# Mutating a minibinder against a GNAT family acetyltransferase

The target is a GNAT family acetyltransferase from Roseobacteraceae.

Target sequence: MLQVIRRGWVRVAFDAQGPAGFIARDGQCIHALYVHPRARGTGLGRALLDQAKIDQPRLILWVLADNRPARGFYARQGFVEAGQGRGQGNDENLPDIRMVWHARADTGRQGDPA

Starting binder: MKKFKSFNELQFEIFQEYEKKKGLKPEKPQIKEIDFEEFLKMFEEFLKENGIDPKKYQKFFYKNN

Structure prediction before any mutation:
Amino acid sequence: MLQVIRRGWVRVAFDAQGPAGFIARDGQCIHALYVHPRARGTGLGRALLDQAKIDQPRLILWVLADNRPARGFYARQGFVEAGQGRGQGNDENLPDIRMVWHARADTGRQGDPA
Amino acid sequence: MKKFKSFNELQFEIFQEYEKKKGLKPEKPQIKEIDFEEFLKMFEEFLKENGIDPKKYQKFFYKNN
Repeated sequence: MLQVIRRGWVRVAFDAQGPAGFIARDGQCIHALYVHPRARGTGLGRALLDQAKIDQPRLILWVLADNRPARGFYARQGFVEAGQGRGQGNDENLPDIRMVWHARADTGRQGDPA
Repeated sequence: MKKFKSFNELQFEIFQEYEKKKGLKPEKPQIKEIDFEEFLKMFEEFLKENGIDPKKYQKFFYKNN
């Protein structure tokens, strides 16, 4: 069986100053998405997340409930809050929110997202 | 290495080591794929080299059955 294709990947954005951000995907789960402070506001977070969208019909992640900026970011990327959980791997029992993205069957309509 | 700033900063140090080891010198921004098993191996080796017990982070990388 092919392990590499099914296990996921880590993709790292490098710029002239070194690593600028990364995303880690394991199956349909986004394990980590991080953008270095020097690269914030450049669209890199979206670009990294788009890498995962190419390969998967559906993506899942957990974000701390108190992290409103991240929740807003993922909502703008088409994720919807889909329940509260205890976050698998969450060490401190901090409340988190499961967010889910589904690939659309037709993406031809651009225009004005609501 | 005296203290551990954050998990994300630790990962960037590992990616810097990876960049140096591979001789990467990007003149323009680019995204590179790192094999997930290679990443985990590099992470474990880095922790050991810095006197950090890898078992403390095992739950973030391995889903126990």

Every structure and every change in binding here is computed, not measured.

## F15W/Q30A/I34V

Binder F15 rests on target V10, V12, P19 and F22. Binder Q30 and I34 make backbone hydrogen bonds to target F14 and V10, respectively. Does F15W/Q30A/I34V increase binding, decrease it or leave it unchanged?

Prediction: Decreased. The mutant finds no reliable pose. Tryptophan may be too bulky for the site, but any of the three mutations could be responsible.

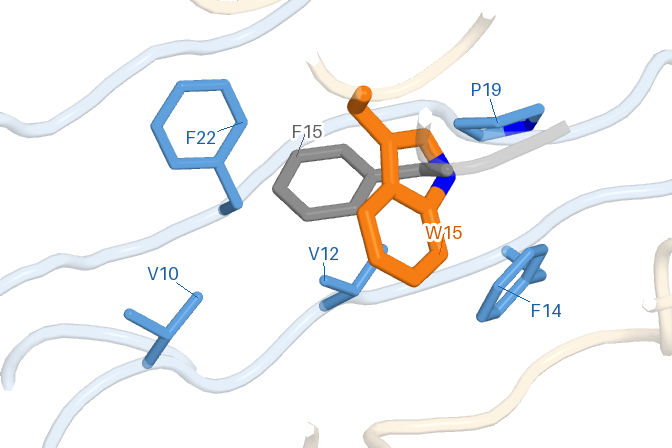
F15W with target V10, V12, P19 and F22; close-ups show old side chains gray, new ones orange and target residues blue. In every panel, a dashed line is a polar contact in that particular model; a bond that most other predictions lack is treated as absent in the text.

## F12Y/K59I

Binder F12 lies against target P19, A20, G21, F22, Y34 and H36, while binder K59 grazes target D91. Is F12Y/K59I likely to hurt the interaction?

Prediction: Yes, it likely does. No convincing complex forms. An added hydroxyl may fit poorly in such close surroundings, though K59I could also contribute.

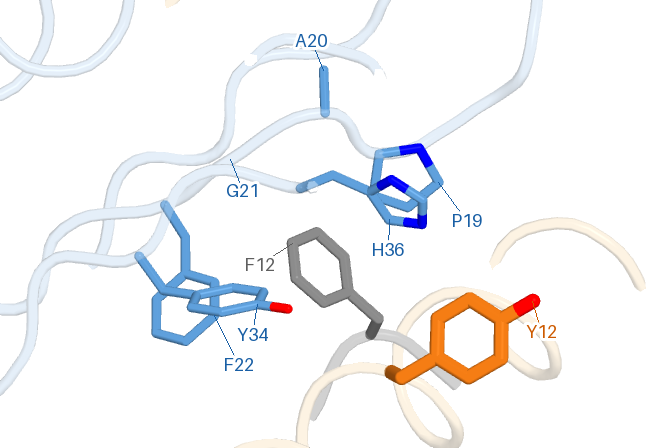
F12Y, overlaid on the earlier pose, with target P19, F22, Y34 and H36.

## F15V/Q30N

These mutations shorten binder F15, on the hydrophobic patch around target V12, and binder Q30, backbone-bonded to target F14. Does F15V/Q30N bind less or more avidly than the incumbent, the best design so far?

Prediction: Less avidly. The pose becomes uncertain. Valine probably cannot cover the surface that a ring does, although Q30N is not ruled out.

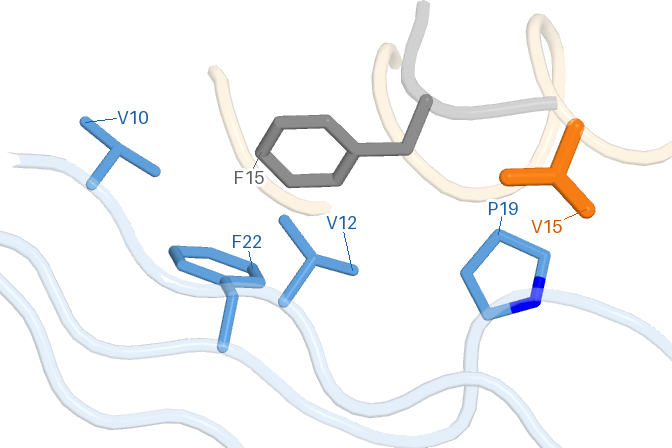
F15V, overlaid on the earlier pose, with target V10, V12, P19 and F22.

## Q11H/D35P

Binder Q11, in the first helix, leans on target F22. Binder D35, in the first strand, has no lasting target contact. How would you classify binding after Q11H/D35P?

Prediction: Decreased. The mutant has no dependable placement. Proline restricts the backbone and might distort the strand, but its effect cannot be separated from histidine's.

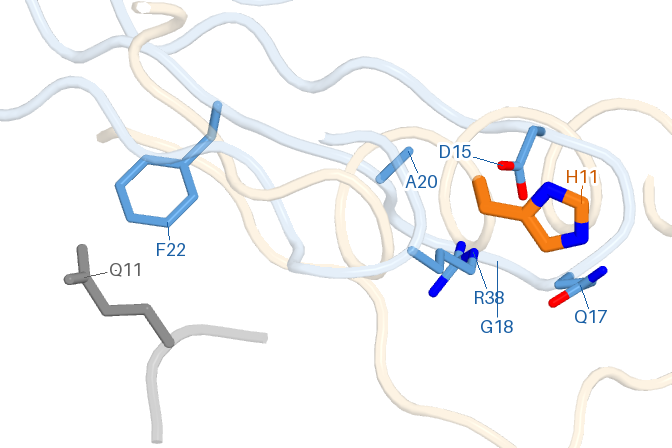
Q11H, overlaid on the earlier pose, near target A20 and F22.

## I34T/F60Y

Binder I34 pairs its backbone with target V10 and sets its side chain against target V12. Binder F60 only brushes target H31. Will I34T/F60Y harm the interaction?

Prediction: Yes, probably. No clear pose emerges. Both mutations add hydroxyls, and threonine in particular may suit the nonpolar V12 less well than isoleucine.

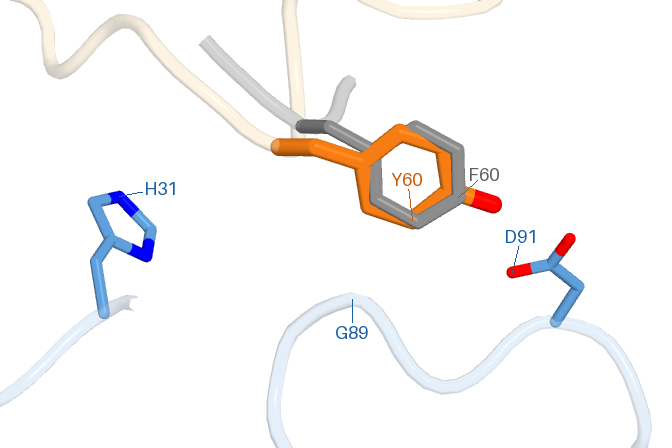
F60Y, overlaid on the earlier pose, near target H31 and D91.

## E19V/E33N

Binder E19 touches target F14. Binder E33 contacts target W9 and forms a salt bridge with target R11. Is E19V/E33N a weaker or stronger binder than the incumbent?

Prediction: Weaker. The complex is no longer modelled with confidence. Valine favors helices less than glutamate does, and asparagine cannot form a salt bridge, but neither explanation is tested alone.

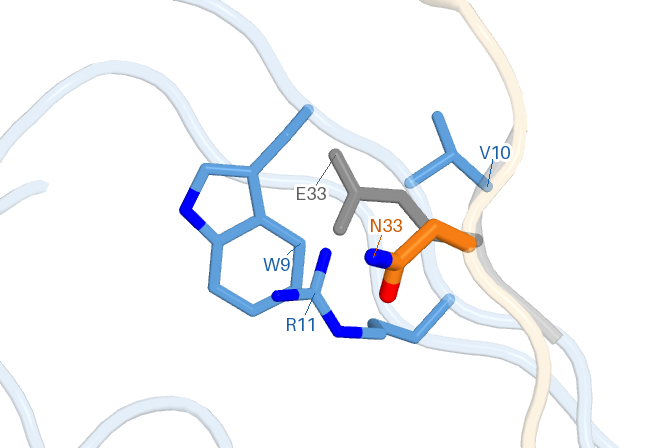
E33N with target W9, V10 and R11.

## F15Y/K32V

Binder F15 covers target V10, V12, P19 and F22. Binder K32 bonds through its backbone to target V12 and lies against target F14. Does binding rise, fall or hold with F15Y/K32V?

Prediction: It rises, and this mutant becomes the incumbent. Y15 keeps the old contacts and adds target F14, while V32 preserves the lysine's contacts. Binder F36 leaves target V10. Tyrosine's extra reach and valine's preference for strands may both help.

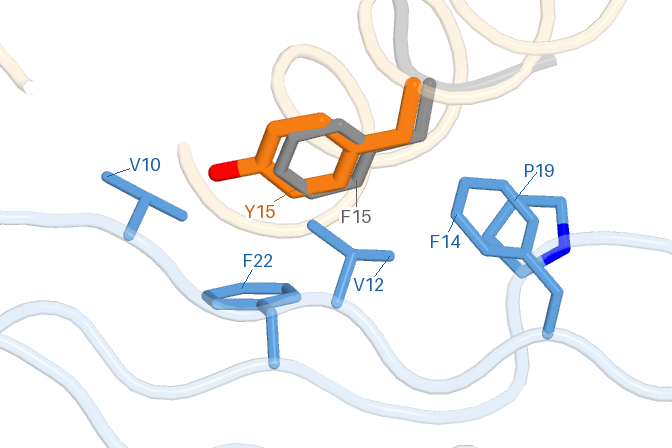
F15Y with target V10, V12, F14, P19 and F22.

## F12M/E33G

Binder F12 occupies the surface from target P19 to F22 and meets target Y34 and H36. Binder E33 still forms its salt bridge with target R11. Is F12M/E33G likely to damage the interaction?

Prediction: No, it should help, and both mutations are carried forward. M12 retains every partner except target G21, while G33 only skims target V10 and R11. Flexible methionine may fit more comfortably than a rigid ring. The salt bridge appears dispensable, so its loss alone is a doubtful explanation for the E19V/E33N result.

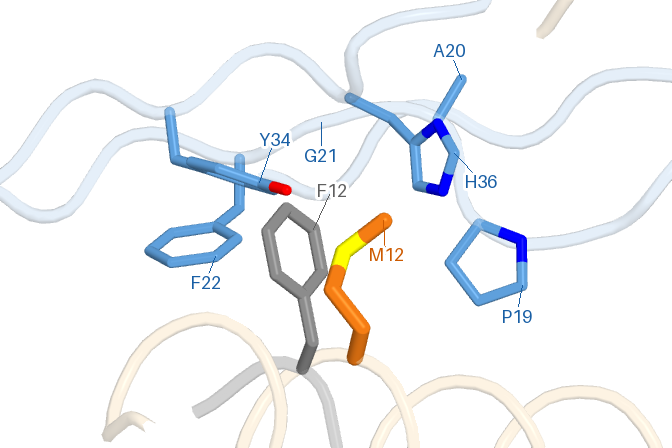
F12M with target P19, A20, G21, F22, Y34 and H36.

## Q11K/Q30L/G33E

Binder Q11 meets target F22, binder Q30 is backbone-bonded to target F14, and binder G33 hardly touches the target. Does Q11K/Q30L/G33E bind less or more avidly than the incumbent?

Prediction: Less avidly. Yet K11 and L30 keep the old contacts, E33 restores the salt bridge to target R11, and binder I34 gains packing against target V10. The contacts do not explain the decline.

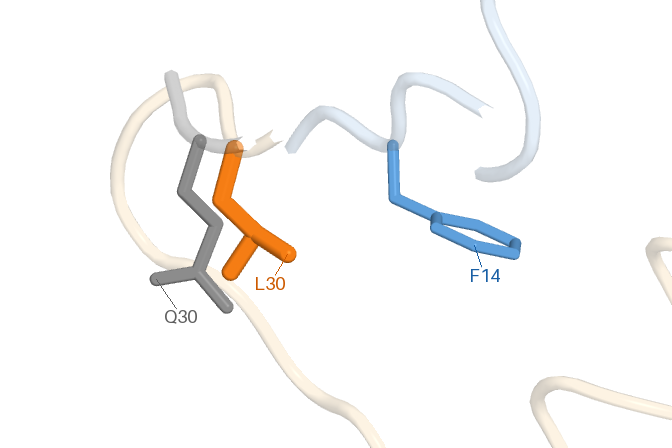
Q30L beside target F14.

## N65Q

Binder N65, the last residue, has no persistent partner on the target. Is binding increased, decreased or unchanged by N65Q?

Prediction: Essentially unchanged, so the incumbent stays. Q65 reaches the backbone of target V4 with a hydrogen bond. A bond from a mobile chain end may gain little over bonding to water.

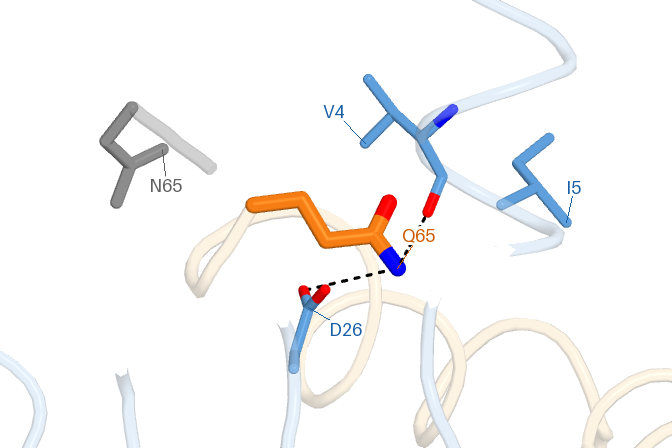
N65Q near target V4, I5 and D26, with the old binder overlaid on the new pose.

## Q30L

Now binder Q30, with its backbone hydrogen bond to target F14, changes alone. Would you expect Q30L to hurt the interaction?

Prediction: Yes, severely. No reliable pose remains. Leucine can make the same backbone bond, and did so alongside Q11K and G33E, so the contacts leave this large loss unexplained. Still, every mutant that replaces Q30 has fared worse.

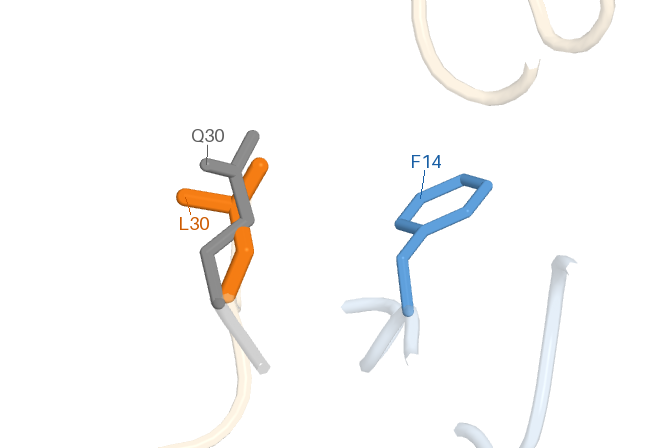
Q30L beside target F14.

## Q11R/Q58E/F61K

Binder Q11 rests against target F22, while binder Q58 and F61, in the third helix, make no regular target contact. Does Q11R/Q58E/F61K bind less or more tightly than the incumbent?

Prediction: Far less tightly. The mutant lacks a credible pose. Arginine may be unwelcome at position 11, where histidine and lysine also accompanied losses, or removing F61 may destabilize the binder's own fold.

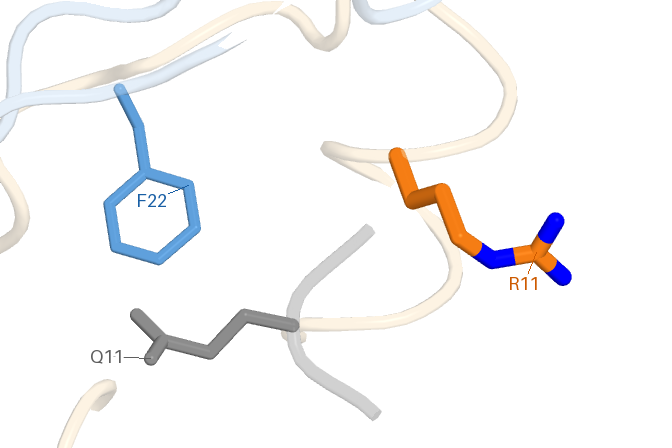
Q11R, overlaid on the earlier pose, beside target F22.

## Y18S/Y62L

Binder Y18 sits against target F14. Binder Y62, in the second strand, has no consistent target partner. How would you classify binding after Y18S/Y62L?

Prediction: Greatly decreased. The binder no longer docks convincingly. Serine is probably too small to cover target F14, though either lost ring could also have supported the fold.

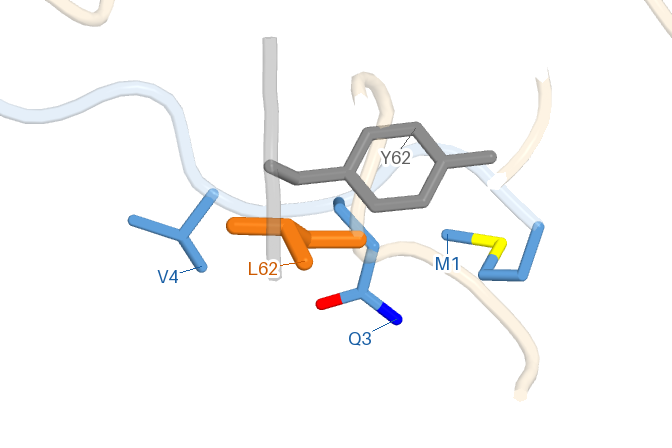
Y62L, overlaid on the earlier pose, near target M1, Q3 and V4.

## I31E

Binder I31 nestles between R11 and A13 of a target strand and A47, L48 and Q51 of a target helix. Is I31E likely to harm the interaction?

Prediction: Yes, badly. No trustworthy pose survives this single mutation. Burying a carboxylate among alanines and leucine probably costs more than the nearby target R11 can repay.

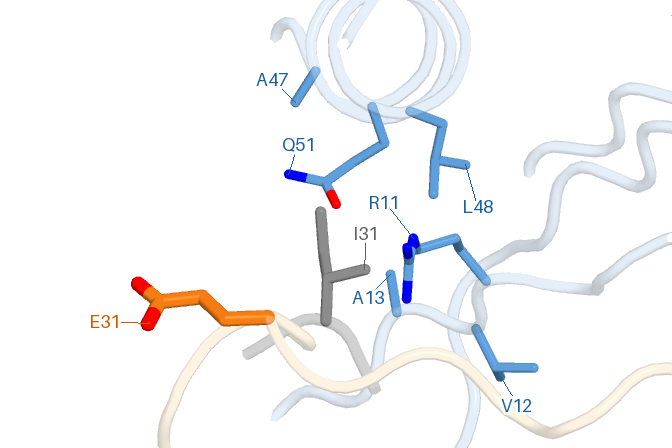
I31E, overlaid on the earlier pose, with target R11, A13, A47, L48 and Q51.

## V32A/Y62N

Binder V32 pairs with the backbone of target V12 and touches target F14, while binder Y62 has no stable target contact. Does V32A/Y62N bind less or more avidly than the incumbent?

Prediction: Less avidly. A32 keeps both contacts and N62 gains none, but binder Y15 loses target F14. Alanine may give the cluster around that ring less support. Y62 has also been replaced in both mutants that test it without benefit, so it remains a suspect.

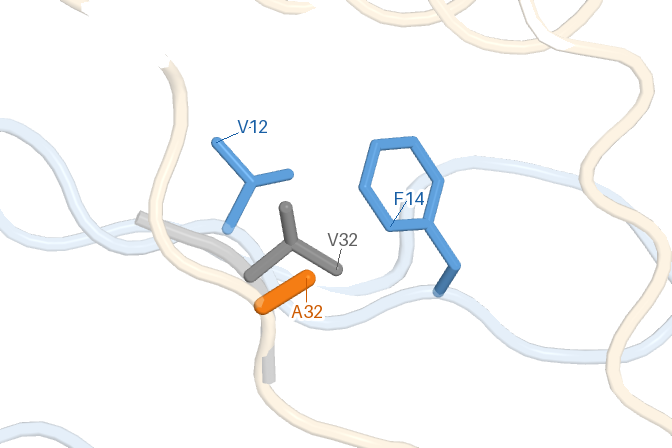
V32A with target V12 and F14.

## K28G/P29I/D35K

Binder loop residues K28 and P29 graze target F14, and P29 also brushes target D15. Binder D35 just reaches target W9. Does binding rise, fall or hold with K28G/P29I/D35K?

Prediction: It rises, and all three mutations join the incumbent. I29 settles against target D15 and K35 against target W9, while G28 lightly touches target F14, D15 and A16. Binder F36 gains target W9, A24 and H31, although binder I31 loses target L48. A more flexible loop and lysine's long chain against the tryptophan ring are both plausible contributors.

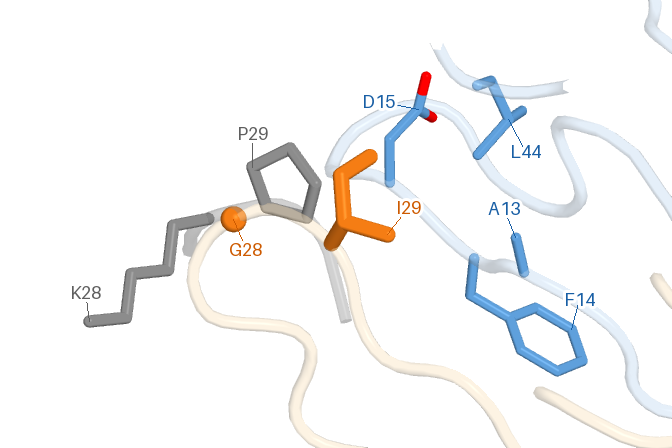
P29I and K28G with target A13, F14, D15 and L44.

## E19F

Binder E19, in the first helix, presents a charged side chain to target F14. Will E19F hurt the interaction?

Prediction: No, it should help, and it is kept. F19 contacts target F14, Q17 and G18, and binder Y18 regains F14, although binder F36 loses target W9, V10 and A24. A broad ring probably covers this surface better than glutamate. The earlier loss with E19V/E33N hints that hydrophobicity alone may not suffice.

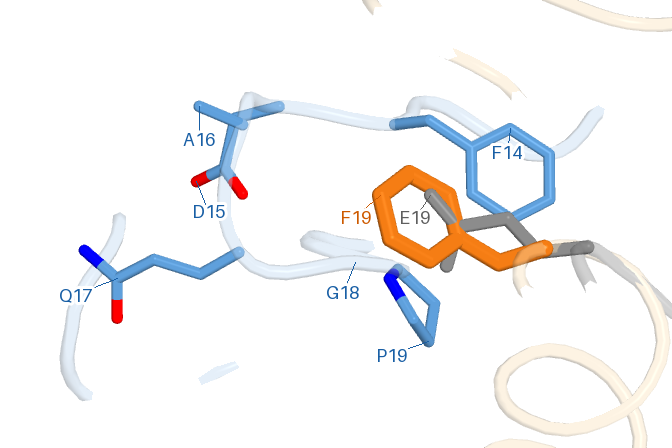
E19F with target F14, Q17 and G18.

## N8D/K35S

Binder N8 touches target F22 and Y34, and binder K35 lies along target W9. Is N8D/K35S a weaker or stronger binder than the incumbent?

Prediction: Weaker. D8 keeps both aromatic neighbors, but S35 only skims target G8 and W9. Lost packing on the tryptophan, a new charge beside two rings, or both could account for it.

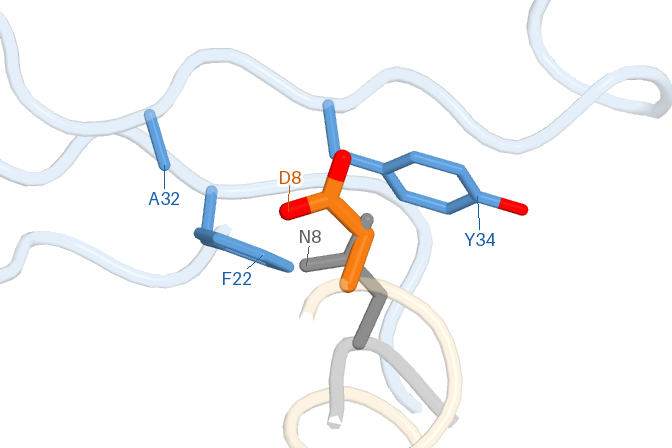
N8D with target F22, A32 and Y34.

## The best design

The best design carries F12M/F15Y/E19F/K28G/P29I/K32V/E33G/D35K. It has a confidently modelled interface and is predicted to bind far better than the starting binder.

Final binder: MKKFKSFNELQMEIYQEYFKKKGLKPEGIQIVGIKFEEFLKMFEEFLKENGIDPKKYQKFFYKNN

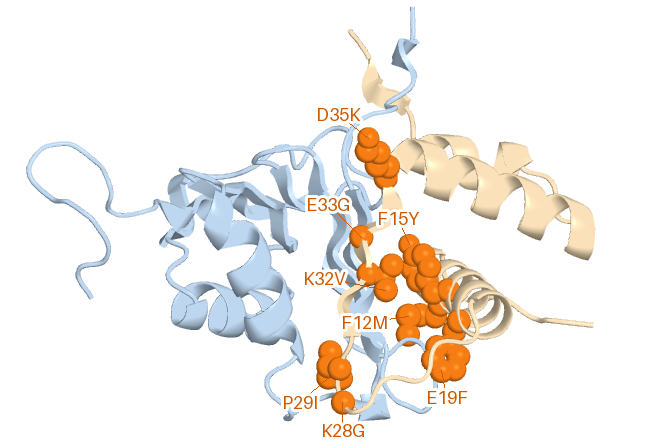
The final complex, with the target pale blue, the binder pale orange and side chains that differ from the start as orange spheres.

## What does this target want?

The predictions favor a binder strand whose positions 30, 32 and 34 pair with the backbone of target F14, V12 and V10. Along that strand, they favor glutamine at 30, hydrophobic isoleucine at 31, valine at 32 and a long side chain at 35 against target W9. A salt bridge from 33 appears optional.

Beside the strand, they favor a helix with methionine at 12 against target P19, F22 and Y34, and aromatic rings at 15, 18 and 19 around target F14. Neutral amides at 8 and 11 are worth keeping, as is the glycine and isoleucine pair at 28 and 29.

The clearest things to avoid are glutamate at 31 and leucine at 30. Tryptophan or valine at 15, serine at 18, proline at 35 and removal of the binder's rings at 61 or 62 also look unfavorable, though each is tested only alongside other mutations.